Student: The target is large ribosomal subunit protein eL14 from Trypanosoma brucei brucei: MVKANYIRAGRLVRILRGPRQNRVGVIVDIVDANRVLVENPCEQKMWRHVQNLKNVEPLKFCVSISRNCSTKALKEALESKKVLEKYAATKVRRPHRAKKAFAESTDFERYQLRVAKRSRAYWARKIFDENDKKNPVSWHKVALKKLLKNAKKVDSTPAAKKRVEKARAARKARLAAGKSKTKVAASKK

The starting nanobody, numbered sequentially, is: EVQLLESGGGEVQPGGSLRLSCAASGFTFSGYDLSWYRQAPGKQREWVSTILIDGRAIYAESVKGRFTISRDNAKNTLYLQMSSLRAEDTAVYYCARDAYDSDYYDDDGDLGVWGQGTLVTVKP

In silico complex, binder last:
Amino acid sequence: MVKANYIRAGRLVRILRGPRQNRVGVIVDIVDANRVLVENPCEQKMWRHVQNLKNVEPLKFCVSISRNCSTKALKEALESKKVLEKYAATKVRRPHRAKKAFAESTDFERYQLRVAKRSRAYWARKIFDENDKKNPVSWHKVALKKLLKNAKKVDSTPAAKKRVEKARAARKARLAAGKSKTKVAASKK
Amino acid sequence: EVQLLESGGGEVQPGGSLRLSCAASGFTFSGYDLSWYRQAPGKQREWVSTILIDGRAIYAESVKGRFTISRDNAKNTLYLQMSSLRAEDTAVYYCARDAYDSDYYDDDGDLGVWGQGTLVTVKP
């Protein structure tokens, strides 16, 4: 996709590599053809510093600032438009947040997630076994319909909605395969 | 071992001048961009100036025209000449080895090497 997220003062960027990897900053000034001055006063240890353009990914968000503006002016501009909050909510940022949340989770939280995944797989299998007795030709359609109908009742949060959508897609793919009993057993592991 | 040691801080009256020094050791001094930062009590650390490997200097707007950053590669020393000092310049001043990574993953200068700082106080 050819998209014009031009490098300019006020452009939000994501750091690609280094100790600041995946952090977001604002281009405050352009130093030369290859280097820019980046800062995020709303985040710890994102002081104004020089970054190579090869190490940043320009984002679709901008703030209105003058070149080489003060840290205070930059912070006020970021807060007035709430640009960082808008970026955090985007679908592009959500996988990064999920990966970070999982890496920072406790062993108990990981155990709870594993138990929930096993329970969902158990109920999906039970629905298939029940449908196989009644109408084997159409029961994968019935199981898919039940999962879709129950998604809203089971999940009330955005993260829970994602889990339901993933399970639905995986179930659909397995039903399309039709013969993967060993796949079902492996996924319960 | 990479080390940075700031000196030259002190008390000065408004309109006065100070020259800060940062003695560097443990790395090839001429191969790095070098910066000054400052932190007033209760405030976030603020970028002041950077001198690039090619000798170009860039400054925060609040200090442009009053401060001059320089380097002496023979003495492995970074300098900050401060003039027309104001009360708002009161802070602990840090030198830092900035690294930028043009083509390689090189983290050493982004967060890592700071001096302990030198206090500059401009009396009201």
């Amino acid at each position: 996709m050819v998209k014009a997220n031009y490098i300019r003062a006020g452009r939000l960027v994501r750091i690609l590599r280094g100790p600041r990897q995946n952090r977001v900053g604002v281009i405050v000034d352009i130093v030369d053809a290859n280097r820019v001055l980046v800062e995020n006063p709303c985040e710890q240890k994102m002081w104004r510093h020089v970054q190579n353009l090869k190490n940043v990914e320009p984002l679709k968000f901008c703030v209105s600032i003058s070149r080489n503006c003060s840290t205070k002016a930059l912070k006020e501009a970021l807060e007035s438009k709430k640009v960082l909050e808008k970026y955090a909510a985007t679908k592009v940022r959500r996988p990064h947040r999920a990966k970070k949340a999982f890496a920072e989770s406790t062993d108990f939280e990981r155990y709870q997630l594993r138990v929930a995944k096993r329970s969902r797989a158990y109920w999906a299998r039970k629905i298939f076994d029940e449908n196989d007795k009644k109408n084997p030709v159409s029961w994968h359609k019935v199981a898919l319909k039940k999962l879709l109908k129950n998604a809203k009742k089971v999940d009330s949060t955005p993260a829970a909605k994602k889990r339901v959508e993933k399970a639905r897609a995986a179930r659909k793919a397995r039903l399309a395969a039709g013969k993967s009993k060993t796949k079902v057993a492996a996924s319960k592991k | 071992e990479v080390q940075l040691l700031e000196s030259g801080g002190g008390e000065v009256q408004p309109g006065g001048s100070l020259r800060l020094s940062c003695a560097a050791s443990g790395f090839t001094f001429s191969g790095y961009d070098l910066s000054w930062y400052r932190q007033a009590p209760g405030k976030q650390r603020e970028w002041v100036s950077t001198i690039l490997i090619d000798g170009r200097a860039i400054y925060a707007e609040s200090v442009k025209g009053r401060f001059t950053i320089s380097r002496d590669n023979a003495k492995n020393t970074l300098y900050l000449q401060m003039s027309s000092l104001r009360a708002e310049d009161t802070a602990v001043y840090y030198c830092a080895r900035d690294a930028y990574d043009s083509d390689y993953y090189d983290d050493d200068g982004d967060l890592g090497v700071w001096g302990q700082g030198t206090l500059v106080t401009v009396k009201p």

Tutor: Every structure and outcome here comes from computing how the two proteins might meet, not from measurement.

Student: The binder's Tyr100, in CDR3, rests against target Arg35. Would Tyr100Asp be a gain or a loss for binding?

Tutor: Neither, by prediction, so the start remains the incumbent. The pose shifts, Asp100 grazes target Pro19, and binder Leu52 reaches target Val50, perhaps offsetting lost packing.

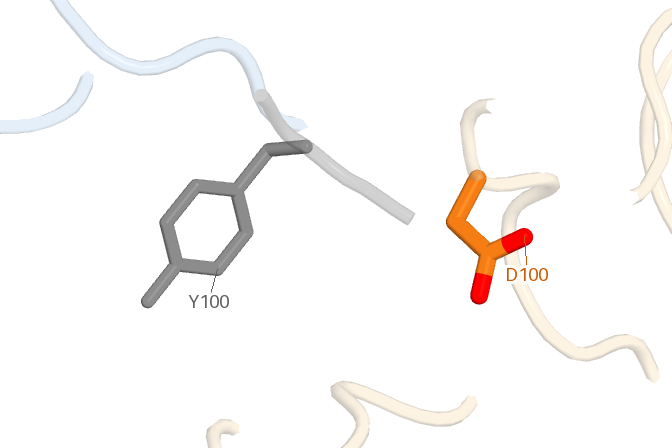
Tyr100Asp is shown with the old binder overlaid on the new pose, old side chain gray and new orange, with no target residue (blue in close-ups) near enough to draw. The close-ups each come from a single predicted structure, whose polar contacts are dashed; the text follows the consensus of the predictions, so the two can differ.

Student: Should I expect Tyr100Asp to boost binding alongside Gly31Lys, at a CDR1 position without steady target contact?

Tutor: No, expect no change. The pose shifts again, Asp100 skims target Gly18 and Pro19, and Lys31 finds no partner, so its charge probably adds little.

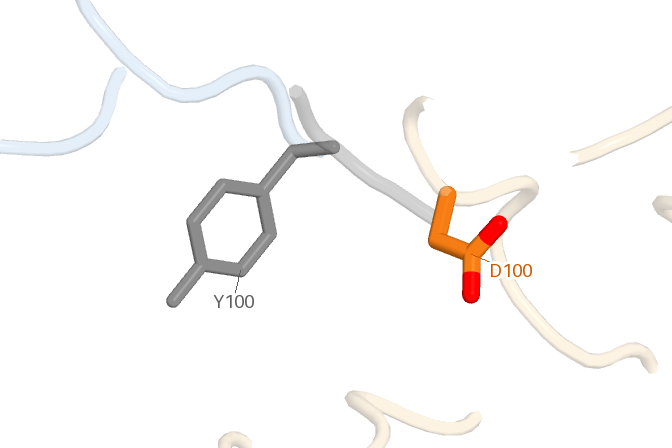
Tyr100Asp is shown with the old binder overlaid on this candidate's pose.

Student: In CDR3, Tyr104 has no lasting contact, while Tyr105 lies against target Arg17 and Gly18. Would you expect Tyr104Gln with Tyr105Leu to loosen the hold?

Tutor: No, the predicted hold is unchanged. Leu105 still meets target Arg17, suggesting that this packing needs no aromatic ring.

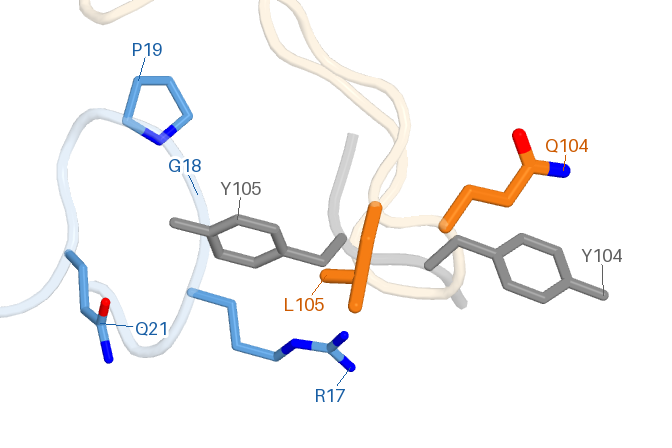
Tyr104Gln and Tyr105Leu appear with target Arg17, Gly18, Pro19 and Gln21.

Student: CDR3's Asp107 leans on target Pro19. Could Asp107Tyr cost the binder some grip?

Tutor: Yes, the modelled grip loosens. No reliable pose emerges, so contacts cannot explain why.

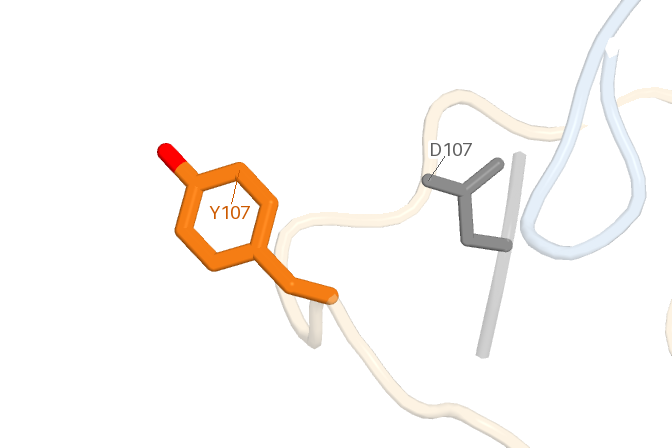
Asp107Tyr is shown with the old binder overlaid.

Student: CDR1's Asp33 forms a salt bridge with target Arg35, and CDR3's Asp108 has no steady partner. Would Asp33Gln with Asp108Trp be a gain or a loss?

Tutor: A predicted gain, making this the incumbent. Gln33 gives up the bridge and brushes target Val50, while Trp108 settles against target Asn55. The broad indole could add packing, or neutral glutamine could fit better, but this candidate cannot separate them.

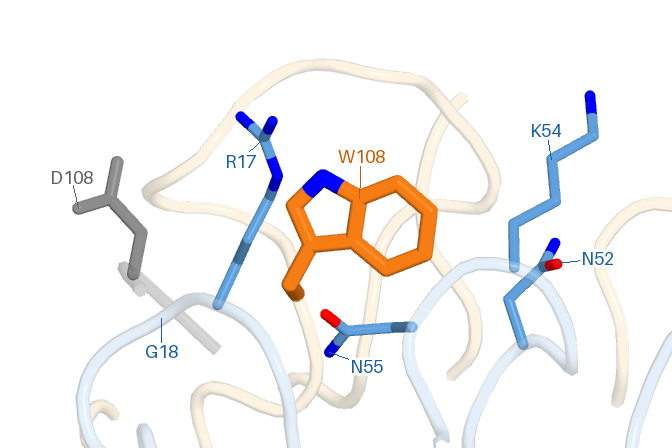
Asp108Trp appears with target Arg17, Gly18, Asn52, Lys54 and Asn55.

Student: In CDR3, Tyr105 now rests on target Arg17, and Asp110 grazes target Pro19. Should I expect Tyr105Ser with Asp110Met to boost binding?

Tutor: No, expect a decline, though with some doubt. Met110 packs against target Pro19 and binder Asp106 bridges to target Arg17, but Ser105 loses contact. Losing the large side chain at 105 may outweigh those additions, although either replacement could be responsible.

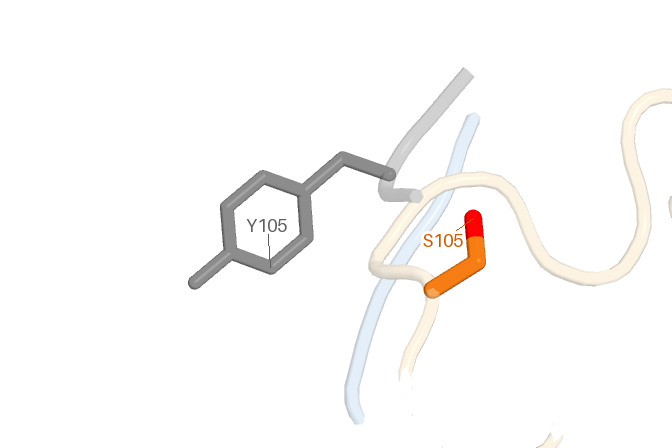
Tyr105Ser is shown with the old binder overlaid.

Student: CDR2's Leu52 lies against target Arg35. Would you expect Leu52Tyr to loosen the hold?

Tutor: Yes, the predicted hold loosens greatly, and no dependable pose remains. Leucine can nestle along arginine's hydrocarbon stem, where a bulkier ring may not fit.

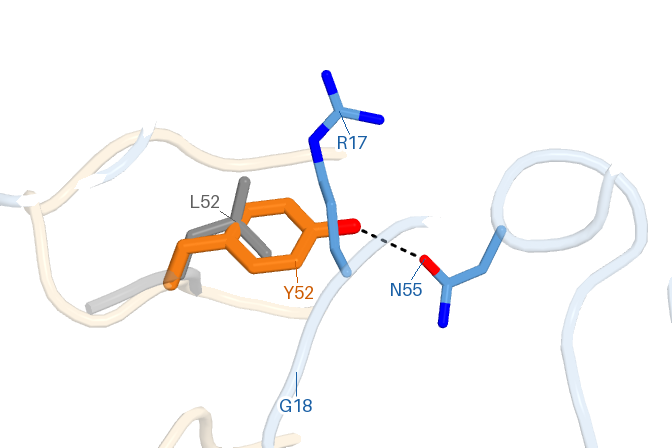
Leu52Tyr appears in an overlay with target Arg17, Gly18 and Asn55.

Student: The incumbent's Trp108 touches target Asn55. Could reverting it with Trp108Asp cost some grip?

Tutor: No, the computed grip stays as before, and the incumbent keeps Trp108. Asp108 loses the contact, while binder Ser102 reaches target Asn52 and Lys54, possibly compensating. This points to Gln33 as the main source of the earlier gain.

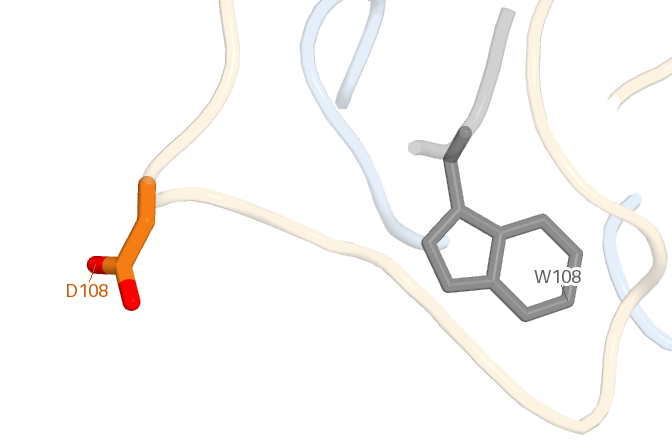
Trp108Asp is shown with the old binder overlaid.

Student: Would Leu52Glu, replacing the binder's leucine beside target Arg35 with an acid, be a gain or a loss?

Tutor: A large predicted loss, with no trustworthy pose. A nearby positive charge does not guarantee a salt bridge. Taken with tyrosine, this suggests the position needs both leucine's size and its nonpolar character.

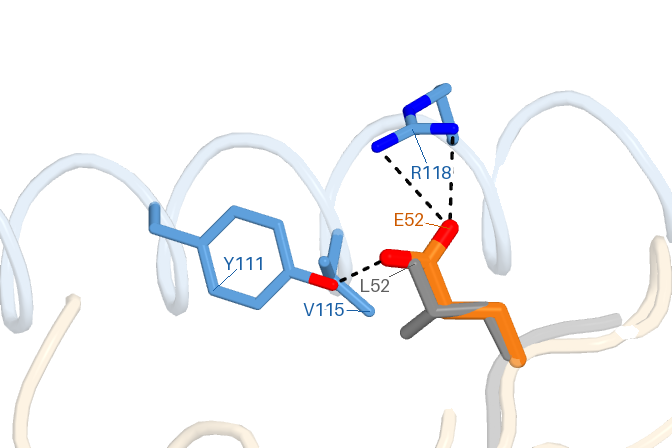
Leu52Glu appears in an overlay with target Tyr111, Val115 and Arg118.

Student: CDR3's Asp101 makes no consistent target contact. Should I expect Asp101Tyr to boost binding?

Tutor: Yes, a boost is predicted, and this becomes the incumbent. Tyr101 packs against target Arg35, although binder Tyr105 leaves target Arg17. Aromatic rings suit arginine's flat, charged end, which may explain the benefit.

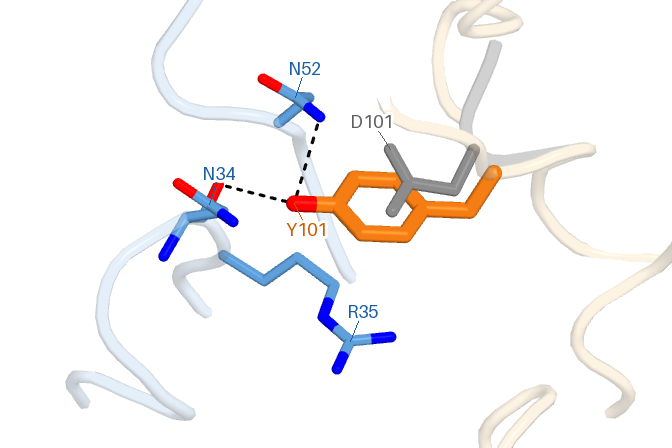
Asp101Tyr appears with target Asn34, Arg35 and Asn52.

Student: CDR2's Ile53 also lacks a steady partner. Would you expect Ile53Pro to loosen the hold?

Tutor: Yes, it loosens in the prediction. Pro53 only skims target Arg35, and binder Asp54 comes near target Asp32. Proline restricts the backbone and may reshape the loop unfavorably.

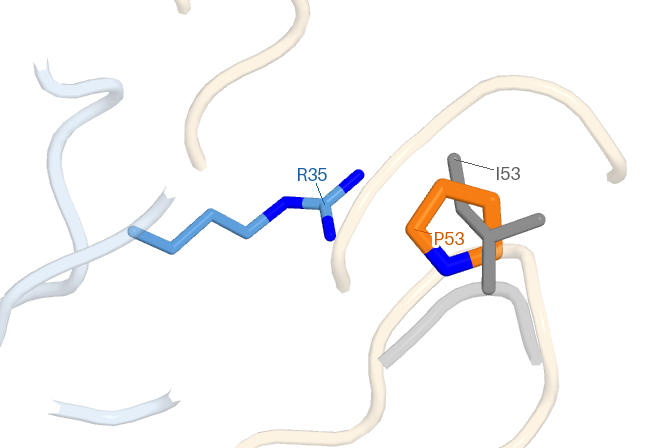
Ile53Pro appears with target Arg35.

Student: With Tyr101 in place, the binder's Leu52 still rests on target Arg35. Could Leu52Tyr cost grip in this setting?

Tutor: Yes, the modelled grip loosens sharply, again without a reliable pose. The added CDR3 tyrosine apparently cannot substitute for leucine's fit.

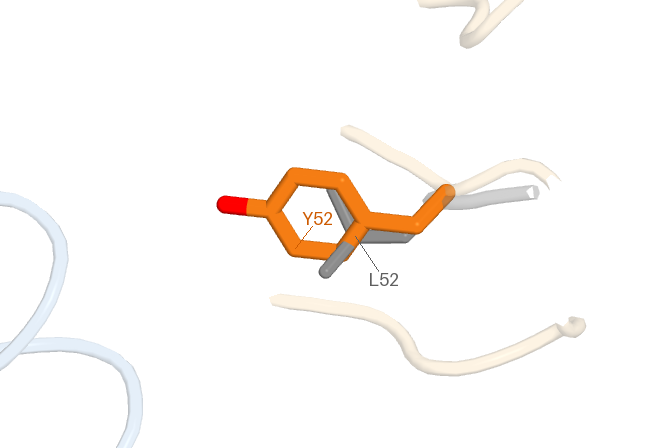
Leu52Tyr is shown with the old binder overlaid.

Student: Neither CDR1's Leu34 nor CDR2's Ile53 steadily touches the target. Would Leu34Met with Ile53Pro be a gain or a loss?

Tutor: A predicted loss. Neither new residue engages the target, and binder Asp103 and Tyr105 gain polar contacts with target Arg17, so the contacts don't explain the decline. It does resemble the result for proline alone.

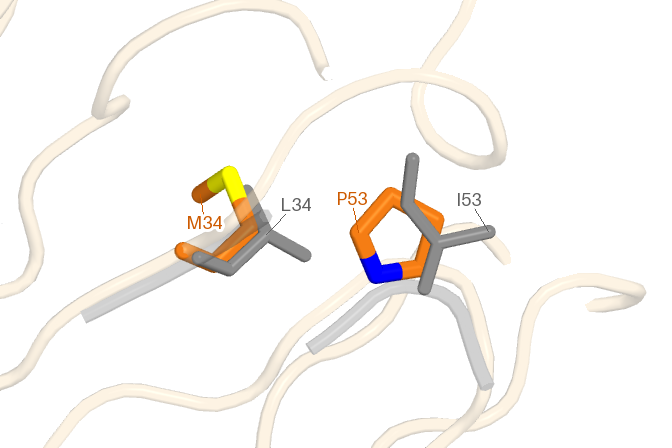
Leu34Met and Ile53Pro are shown with no target residue nearby.

Student: The backbone of CDR3's Gly109 hydrogen-bonds to target Arg20. Should I expect Gly109Asp to boost binding?

Tutor: No, expect a decline. Asp109 loses that bond and finds no other partner, though binder Tyr100 and Tyr101 gain packing. Glycine probably permits a backbone shape that aspartate adopts less easily.

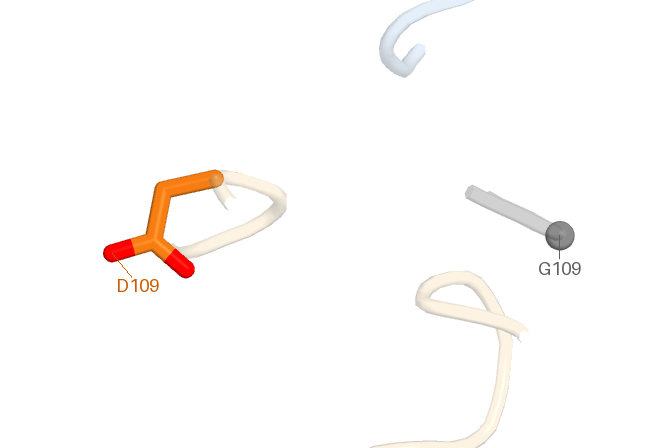
Gly109Asp is shown with the old binder overlaid.

Student: CDR2's Arg56 lies against target Val31 and hydrogen-bonds to its backbone, while Ile53 in the same loop has no partner. Would you expect Ile53Pro with Arg56Val to loosen the hold?

Tutor: No, the predicted hold tightens, and both enter the incumbent. Val56 lightly touches target Val31 and Arg35, Pro53 makes no steady contact, and binder Asp98 and Tyr100 gain hydrogen bonds to target Trp47 and Arg35, respectively. Since proline alone hurts, valine seems responsible, at least alongside it, perhaps by removing a long, positive side chain near target Arg35.

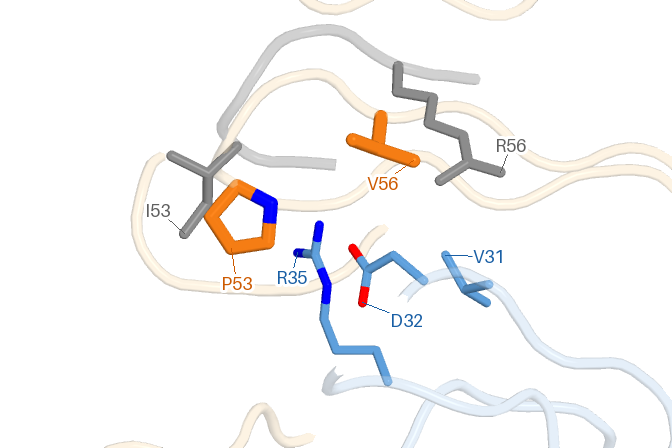
Arg56Val and Ile53Pro appear with target Val31, Asp32 and Arg35.

Student: The binder's Tyr101 now sits against target Asn52, Lys54 and Asn55. Could Tyr101Asp cost some grip?

Tutor: No, the computed grip stays as before, and Tyr101 is retained. Asp101 loses those contacts, while binder Trp108 picks up target Pro19. The ring's earlier benefit seems to depend on its surroundings.

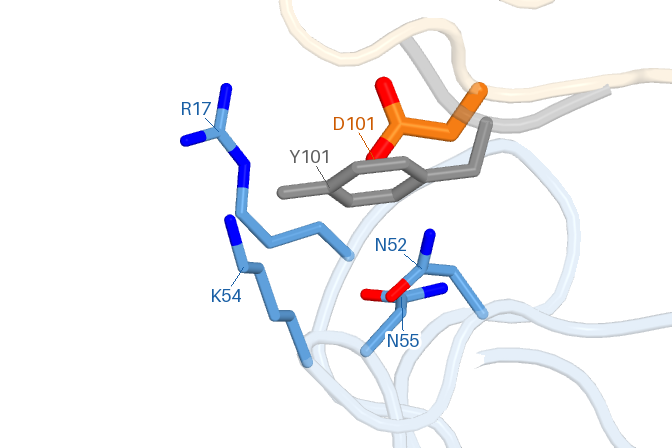
Tyr101Asp appears with target Arg17, Asn52, Lys54 and Asn55.

Student: The binder's Tyr100 hydrogen-bonds to target Arg35. Would Tyr100Ser be a gain or a loss?

Tutor: Neither one is predicted, so the incumbent stands. Ser100 has no lasting contact, but binder Ser102 and Tyr105 reach target Arg17. As with aspartate here, other contacts appear to make up for the ring.

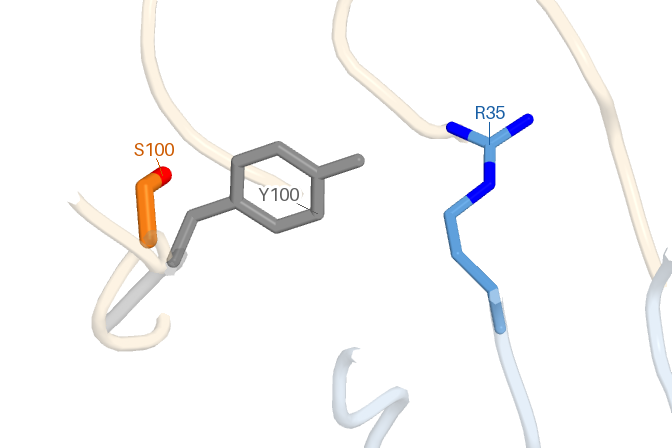
Tyr100Ser appears with target Arg35.

Student: The binder's Gln33 packs against target Val50 and hydrogen-bonds to its backbone, while binder Val56 brushes target Val31 and Arg35. Should I expect Gln33Asp with Val56Arg to boost binding?

Tutor: No, expect a steep decline. Asp33 regains its salt bridge with target Arg35, and Arg56 its bond to the backbone of target Val31. However, binder Asp54 loses its own bridge to that arginine, and binder positions 33 and 52 lose target Val50. That looks like a poor exchange, though the blame cannot be divided between the replacements.

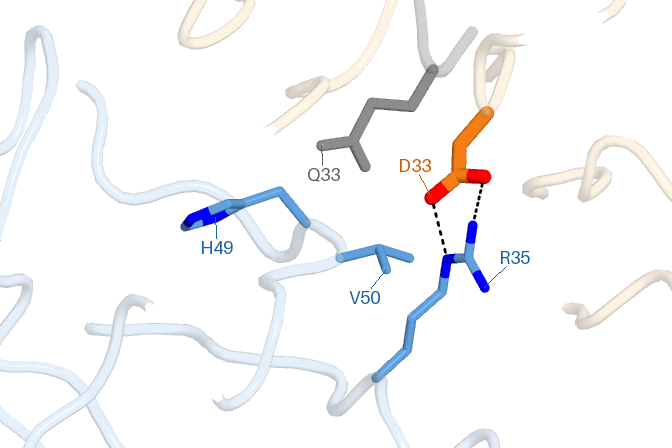
Gln33Asp appears with target Arg35, His49 and Val50.

Student: Which candidate is best overall?

Tutor: The incumbent carrying Asp33Gln, Ile53Pro, Arg56Val, Asp101Tyr and Asp108Trp, which has a confidently modelled interface and is predicted to bind far better than the start. Its sequence is: EVQLLESGGGEVQPGGSLRLSCAASGFTFSGYQLSWYRQAPGKQREWVSTILPDGVAIYAESVKGRFTISRDNAKNTLYLQMSSLRAEDTAVYYCARDAYYSDYYDDWGDLGVWGQGTLVTVKP

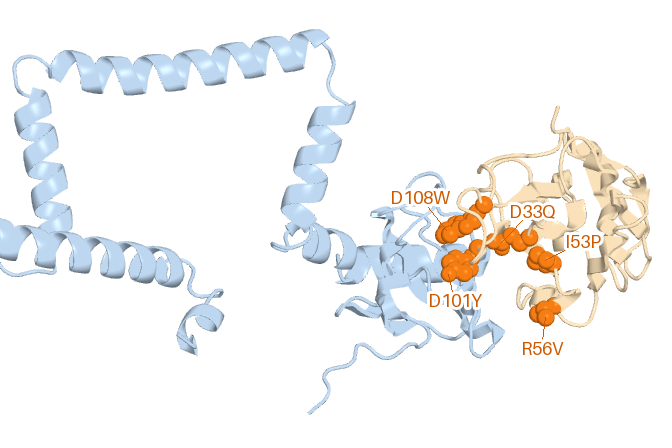
The whole final complex shows the target pale blue, the binder pale orange, and side chains differing from the start as orange spheres.

Student: What does this target want from a binder?

Tutor: The predictions favor a close fit around target Arg35 and Val50. On the binder, that means nonpolar leucine at 52, neutral, hydrogen-bonding glutamine at 33, and small, uncharged valine at 56, seen only alongside Pro53. Binder Asp54 supplies the salt bridge to that arginine. Binder Tyr37, Leu111 and Trp114 also gather on target Trp47, though no candidate tests them.

In CDR3, the predictions favor keeping Gly109 and Asp107. Aromatic rings at 100, 101 and 108 make contacts, but each can be replaced singly in at least one setting with little change. The things to avoid are tyrosine or glutamate at 52, tyrosine at 107, aspartate at 109, Pro53 without Val56, and Asp33 together with Arg56.